Q: The target is a nucleotide-binding universal stress protein of the UspA family: MYTDILLPTDGTKGTKRAVAHAVELAAAHDATLHALYVVDTGQMGFVAIPGDIGETKDRLKKRGETVLGDVVADAEAAGVDCVTTVASGIPEEEILEYVDEHHVDLIVMGKRGMLDPDRHLLGSTTNRVLKQTGIPVQAV

The starting minibinder, 70 residues long, is: GVDVEVLKDKDDNFYFVDVYDEDDDELLLAIVDYYPDTNNLEIVVARSYSELKRFESEKSELIKLIKEKL

Where do they meet?

A: The target offers a basic surface, including helical Lys13, Lys16, Arg17, Arg59, Lys62 and Arg63 and loop residue Arg112. Nonpolar patches lie at Phe46 to Pro50, Leu60 and Met114. The binder presents acidic and hydrophobic side chains, mostly from its strands and loops. Every structure and binding effect here is calculated, not measured.

Q: Taking the starting binder as the parent, what do Glu5Asp and Glu42His do?

A: The predicted effect is positive, and this variant becomes the parent. On strand 1, Asp5 still touches target Lys13 and pairs with target Lys16. On strand 4, Glu42 forms a salt bridge with target Arg59 but sits near target Glu55, while His42 has no lasting contact. Relieving that repulsion may help, though neither mutation is tested alone.

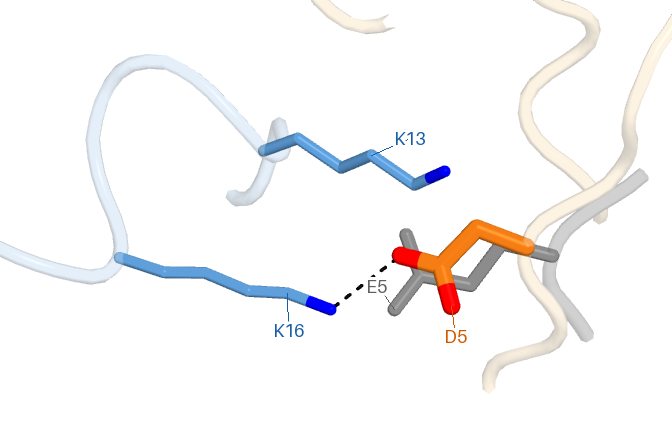
Glu5Asp beside target Lys13 and Lys16, with the old side chain gray, the new one orange and target residues blue. The close-ups each come from a single predicted structure, whose polar contacts are dashed; only those that persist from model to model count as bonds in the text.

Q: What about Asp9Glu, in a loop?

A: Predicted affinity is essentially unchanged, so the parent stays. Asp9 has a salt bridge to target Lys62 and a hydrogen bond to target Thr66, whereas Glu9 only grazes Thr66. Those exposed polar contacts seem dispensable.

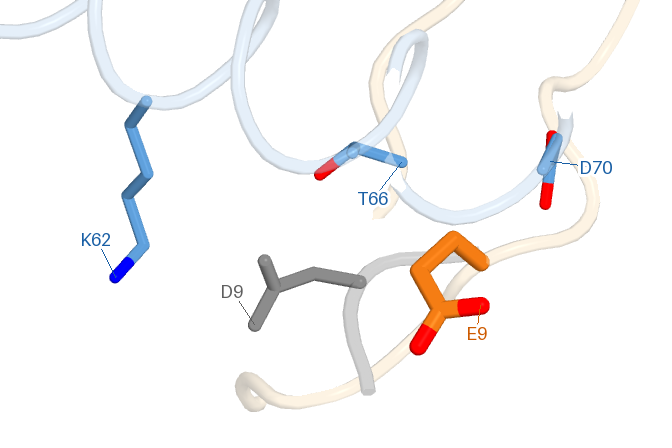
Asp9Glu near target Lys62, Thr66 and Asp70.

Q: And Asp9Ser, Lys10Asn and Asp33Glu together?

A: They give a predicted gain and are carried forward. Ser9 gives up the aspartate's bonds, but Asn10 hydrogen-bonds to target Thr66, where Lys10 only brushed target Gly69 and Asp70. On strand 3, the longer Glu33 keeps the salt bridge to target Arg59 and also lies against it, as binder His42 now does. Either region could be responsible.

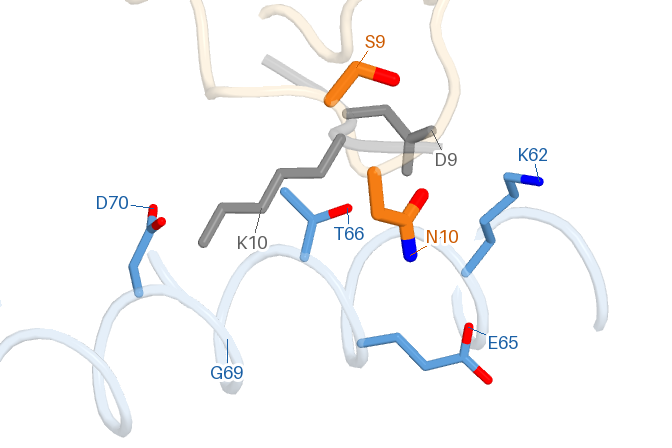
Lys10Asn and Asp9Ser near target Lys62, Thr66, Gly69 and Asp70.

Q: How do Phe14Trp, Leu28Ala and Leu52Gln fare?

A: The predicted effect is neutral, leaving the parent in place. In the loops, Trp14 loses a faint touch on target Lys62, and Ala28 gives up leucine's contact with target Met114. On helix 1, Gln52 reaches target Ala48 and Pro50, where Leu52 has no firm contact in this parent. Losses and gains may cancel.

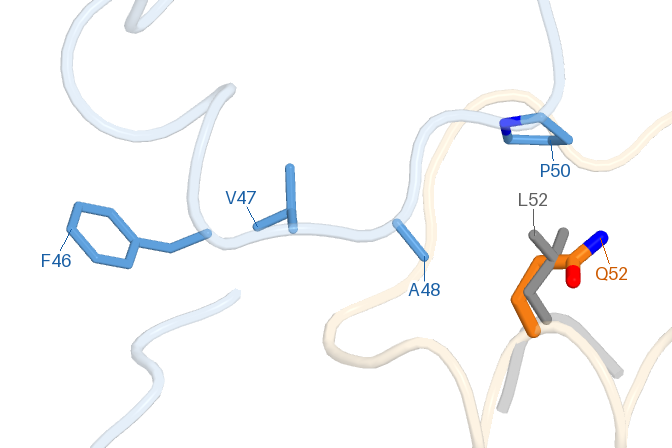
Leu52Gln beside target Phe46, Val47, Ala48 and Pro50.

Q: What follows from Leu7Asn, Tyr20Arg and Glu26Asp?

A: A large predicted loss, so they are dropped. Asn7 loses leucine's loop contact with target Arg63. On strand 2, Tyr20 rests on target Lys13 and hydrogen-bonds to its backbone; Arg20 loses that bond and brings positive charge near the lysine. The shorter loop residue Asp26 bonds to the backbone of target Gly14 but no longer pairs with target Arg112. All could contribute.

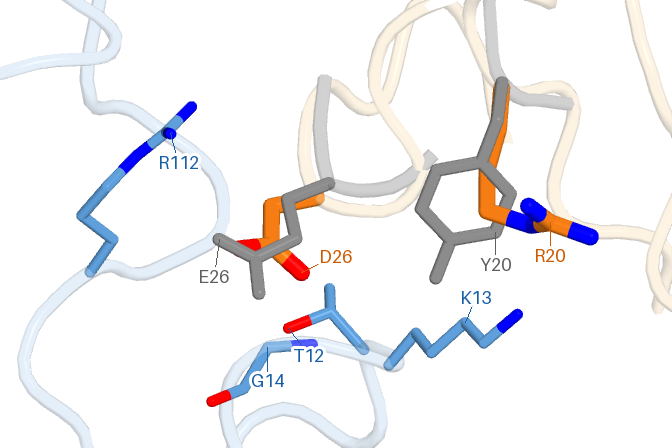
Glu26Asp and Tyr20Arg near target Thr12, Lys13, Gly14 and Arg112.

Q: Does Leu52Ile matter?

A: It is computed to be neutral and is not kept. Ile52 meets target Val47, and binder Tyr49 reaches target Pro50, but extra contact at this edge brings no evident benefit.

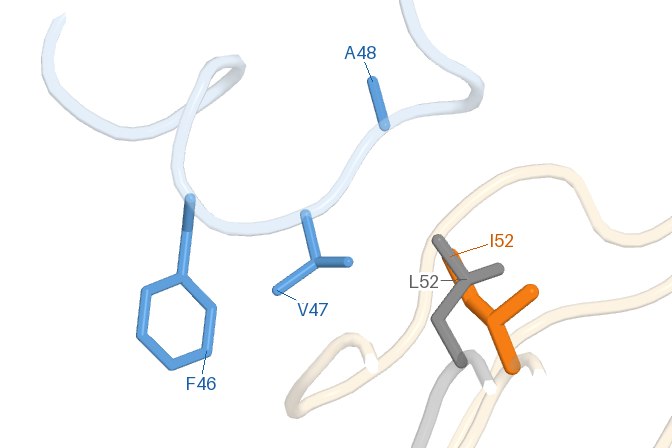
Leu52Ile beside target Phe46, Val47 and Ala48.

Q: What about Asp18Gln, Glu26Tyr and His42Gln?

A: Predicted affinity decreases sharply, and the parent stays. On strand 2, Gln18 replaces a salt bridge to target Arg63 with hydrogen bonds to that arginine and the backbone of target Gly11. Tyr26 loses the pairing with target Arg112. Gln42 retains the hydrogen bond that histidine makes to target Arg59 in this parent, but not its packing. Removing acids from this basic site is a plausible cause.

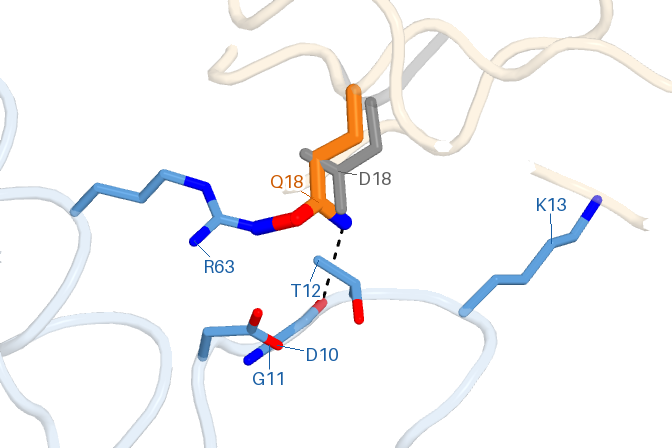
Asp18Gln near target Gly11, Thr12, Lys13 and Arg63.

Q: And Asn10Tyr, Glu33Trp and Tyr49Val?

A: The combination is computed to be unfavorable and is set aside. Tyr10 extends past target Thr66 to hydrogen-bond with target Gly69 and Asp70. However, Trp33 lies against target Arg59 and Lys62 without a salt bridge, and Val49, on helix 1, loses tyrosine's contact with target Phe46. The new bonds apparently cannot compensate.

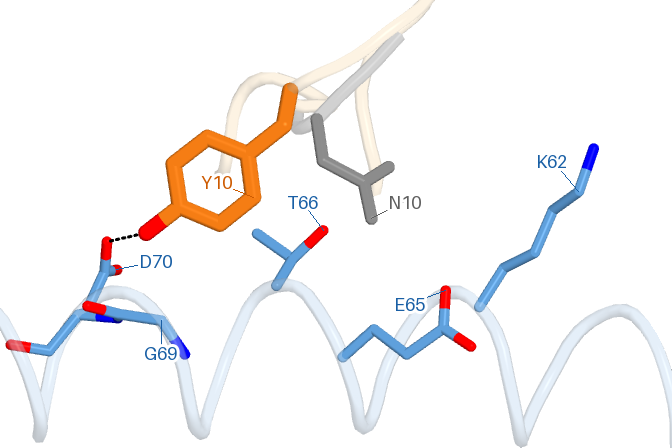
Asn10Tyr near target Thr66, Gly69 and Asp70.

Q: What does Tyr20Asp do by itself?

A: The predicted effect is strongly negative, so Tyr20 stays. The variant cannot be placed reliably on the target, leaving its contacts unknown. An acid might seem suited to target Lys13, but tyrosine's ring and its reach to the lysine's backbone probably matter more than charge.

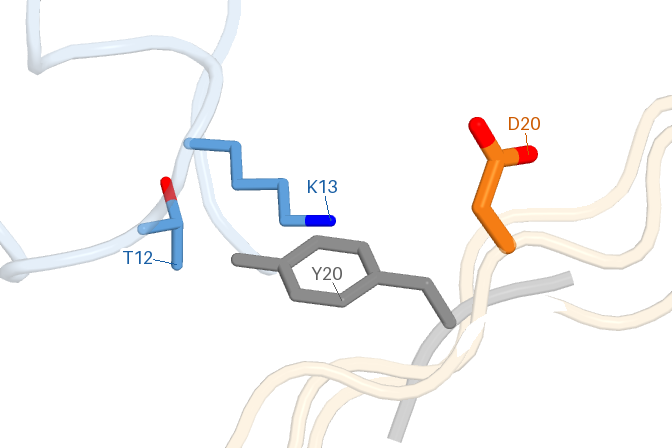
Tyr20Asp near target Thr12 and Lys13, with the variant overlaid on the parent's pose.

Q: How about Leu28Phe?

A: Predicted affinity holds steady, and the parent is retained. Both side chains rest against target Met114, so a larger hydrophobic group seems to fit without adding anything.

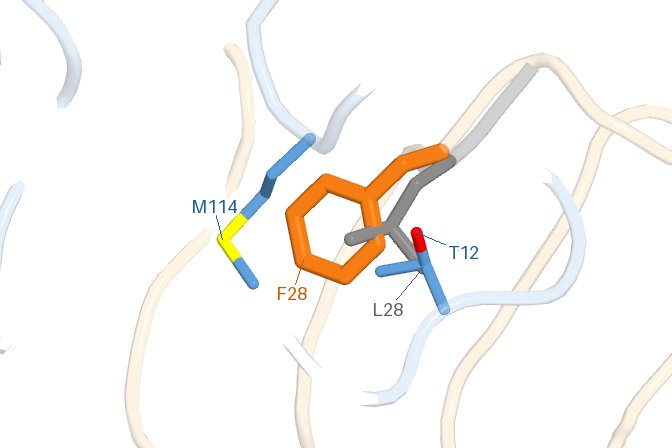
Leu28Phe beside target Thr12 and Met114.

Q: What happens with Glu26Asp and Val44Pro?

A: They bring a large predicted loss and are discarded. Asp26 keeps the salt bridge to target Arg112 here, though it leaves target Gly14. On strand 4, Val44 sits against target Arg59 and Leu60; Pro44 loses Leu60 while gaining a backbone hydrogen bond with target Ile49. Proline lacks an amide hydrogen and may distort the strand, but Asp26 could share the blame.

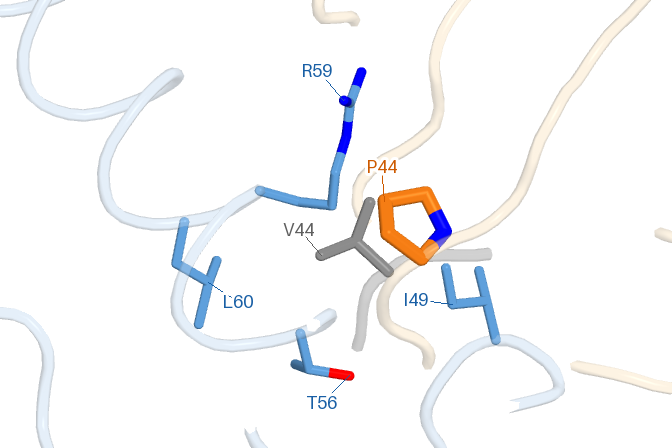
Val44Pro among target Ile49, Thr56, Arg59 and Leu60.

Q: And Phe16Asn, Leu28Phe and Ala46Ile?

A: The predicted effect is negative, so the parent stands. On strand 2, Phe16 spans target Lys62 and Arg63, while Asn16 reaches only the arginine. Phe28 adds target Leu115, and Ile46, on strand 4, gains packing and a backbone hydrogen bond with target Ala48. Since Leu28Phe alone is neutral, suspicion falls on the other mutations, particularly the loss of a ring that covers long basic side chains.

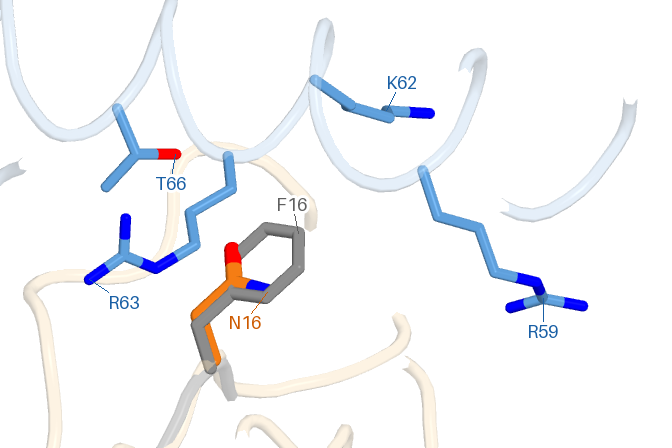
Phe16Asn near target Arg59, Lys62, Arg63 and Thr66.

Q: What about Asn10Thr, Phe14Met and Glu26Lys?

A: The computed result is about even, and they are not adopted. Thr10 loses the hydrogen bond to target Thr66, Met14 makes no lasting contact, and Lys26 merely skims target Arg112 where glutamate formed a salt bridge. The contacts do not explain why this charge reversal is tolerated.

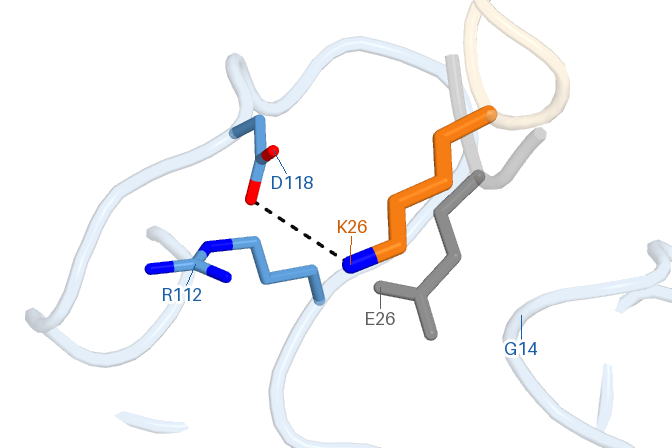
Glu26Lys near target Gly14, Arg112 and Asp118.

Q: What does Asp37Lys, in a loop, do?

A: Predicted affinity increases, making this variant the parent. Neither side chain makes sustained contact with the target. Elsewhere, binder Ala46 gains a backbone hydrogen bond with target Ala48, binder Tyr49 meets that alanine, and binder Leu52 meets target Pro50. The effect is presumably indirect, and its mechanism is unclear.

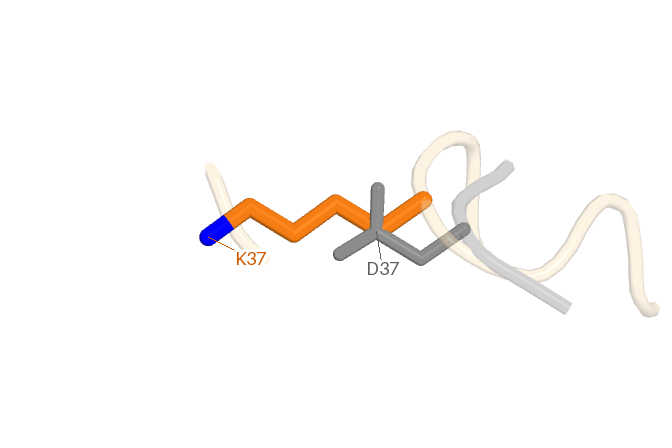
Asp37Lys, with no target residue near enough to be drawn.

Q: How do Phe14Glu and Asp25Trp compare with that parent?

A: They produce a predicted loss and are left out. Glu14 keeps phenylalanine's contact with target Lys62 and adds a salt bridge, while loop residue Trp25 settles against target Lys13, which aspartate only grazed. Binder Leu52 loses target Ala48, but the contacts offer no clear explanation.

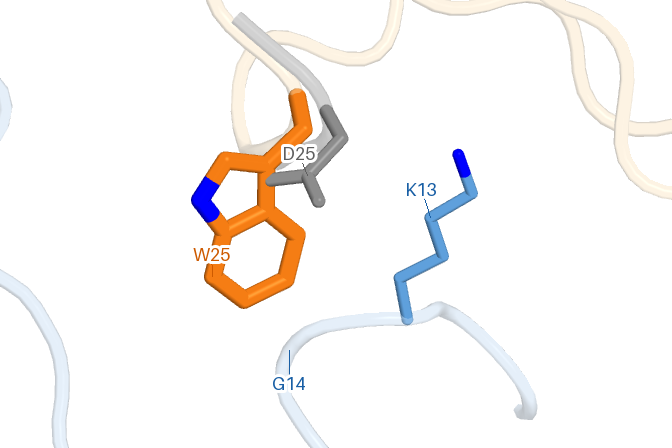
Asp25Trp beside target Lys13 and Gly14.

Q: And Glu33Tyr alone?

A: It is computed to be strongly unfavorable, so Glu33 remains. Tyrosine still lies against target Arg59 but cannot form the salt bridge, and binder Glu26 loses its pairing with target Arg112. Together with the tryptophan variant, this suggests that position 33 needs the charge, which an aromatic ring cannot supply.

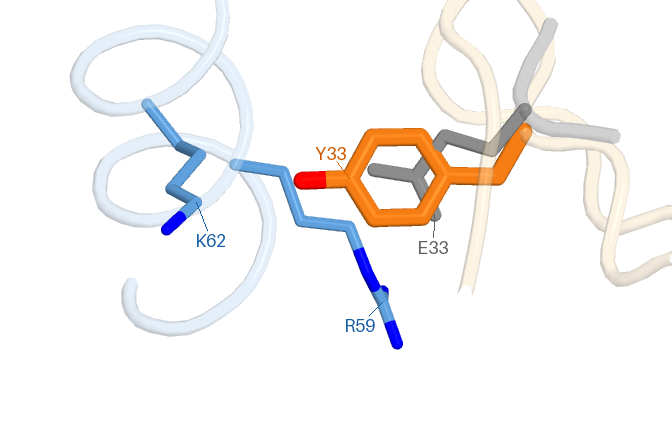
Glu33Tyr beside target Arg59 and Lys62.

Q: What about Glu26Ala?

A: Predicted affinity decreases, and the parent stays. Here Glu26 touches target Gly14 and bridges target Arg17 and Arg112, none of which alanine reaches. Binder Ala46 also shifts its backbone bond from target Ala48 to Val47. Glutamate seems useful, although the neutral variant containing Lys26 argues against its charge being essential.

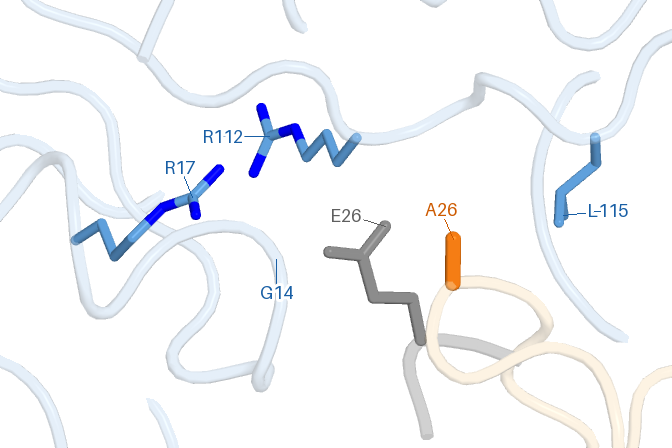
Glu26Ala near target Gly14, Arg17, Arg112 and Leu115.

Q: What comes of Glu26Arg with Leu28Ala?

A: The predicted effect is strongly negative, and neither is kept. No dependable binding arrangement emerges. Arginine might repel target Arg17 and Arg112 while alanine uncovers target Met114. Yet Lys26 and Ala28 each appear in neutral variants of the previous parent, so the cause is uncertain.

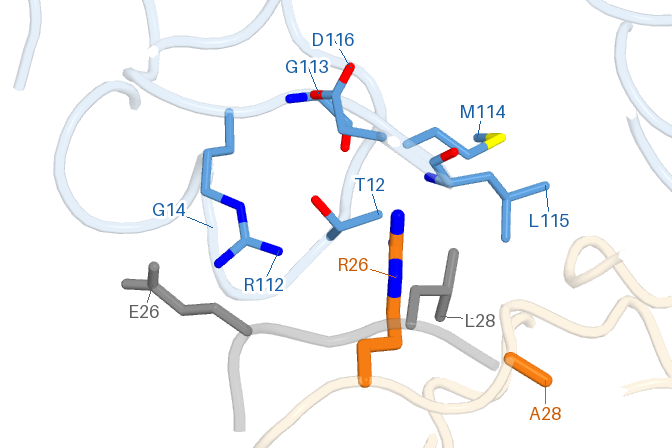
Glu26Arg and Leu28Ala near target Gly14, Arg112 and Met114, with the variant overlaid on the parent's pose.

Q: And Phe16Gln with Ile31Trp?

A: The predicted loss is large, so the parent is unchanged. Gln16 leaves target Lys62 and Arg63 to hydrogen-bond with target Thr66. On strand 3, Trp31 keeps isoleucine's contacts with target Arg63 and Met114 and adds target Leu60. The missing phenylalanine ring may be costly, or tryptophan may crowd the interface.

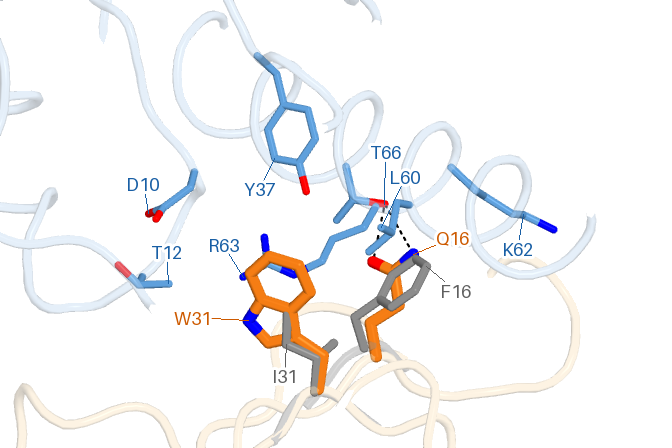
Ile31Trp and Phe16Gln near target Leu60, Lys62, Arg63 and Thr66.

Q: Which design is best overall?

A: The one carrying Glu5Asp, Asp9Ser, Lys10Asn, Asp33Glu, Asp37Lys and Glu42His. Its predicted affinity is far above that of the starting binder, and its interface is modelled with confidence. Its sequence is: GVDVDVLKSNDDNFYFVDVYDEDDDELLLAIVEYYPKTNNLHIVVARSYSELKRFESEKSELIKLIKEKL

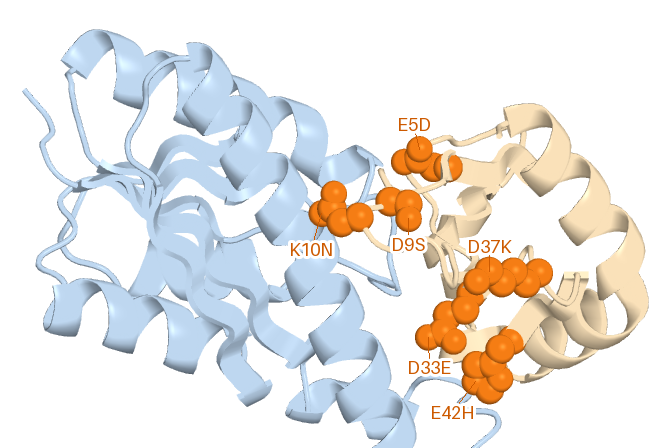
The whole final complex, with the target pale blue, the binder pale orange and side chains that differ from the start as orange spheres.

Q: What does this target want from a binder?

A: The predictions favor well-placed acids beside aromatic and aliphatic packing. Single mutations give the clearest support to binder Tyr20 against target Lys13 and binder Glu33 against target Arg59, and more qualified support to binder Glu26 near target Arg17 and Arg112. Combined mutations suggest keeping binder Asp18 and Phe16 by target Arg63, Ile31 by target Met114, and Val44 by target Leu60. Binder Lys37 is favored, apparently indirectly, while positions 9, 28 and 52 tolerate some variation.

The predictions disfavor an aromatic at binder position 33 and a short acid at 20, and less certainly a polar residue at 16, tryptophan at 31 or proline at 44. Extra contacts or salt bridges do not reliably raise predicted affinity, especially when they come at the expense of these positions.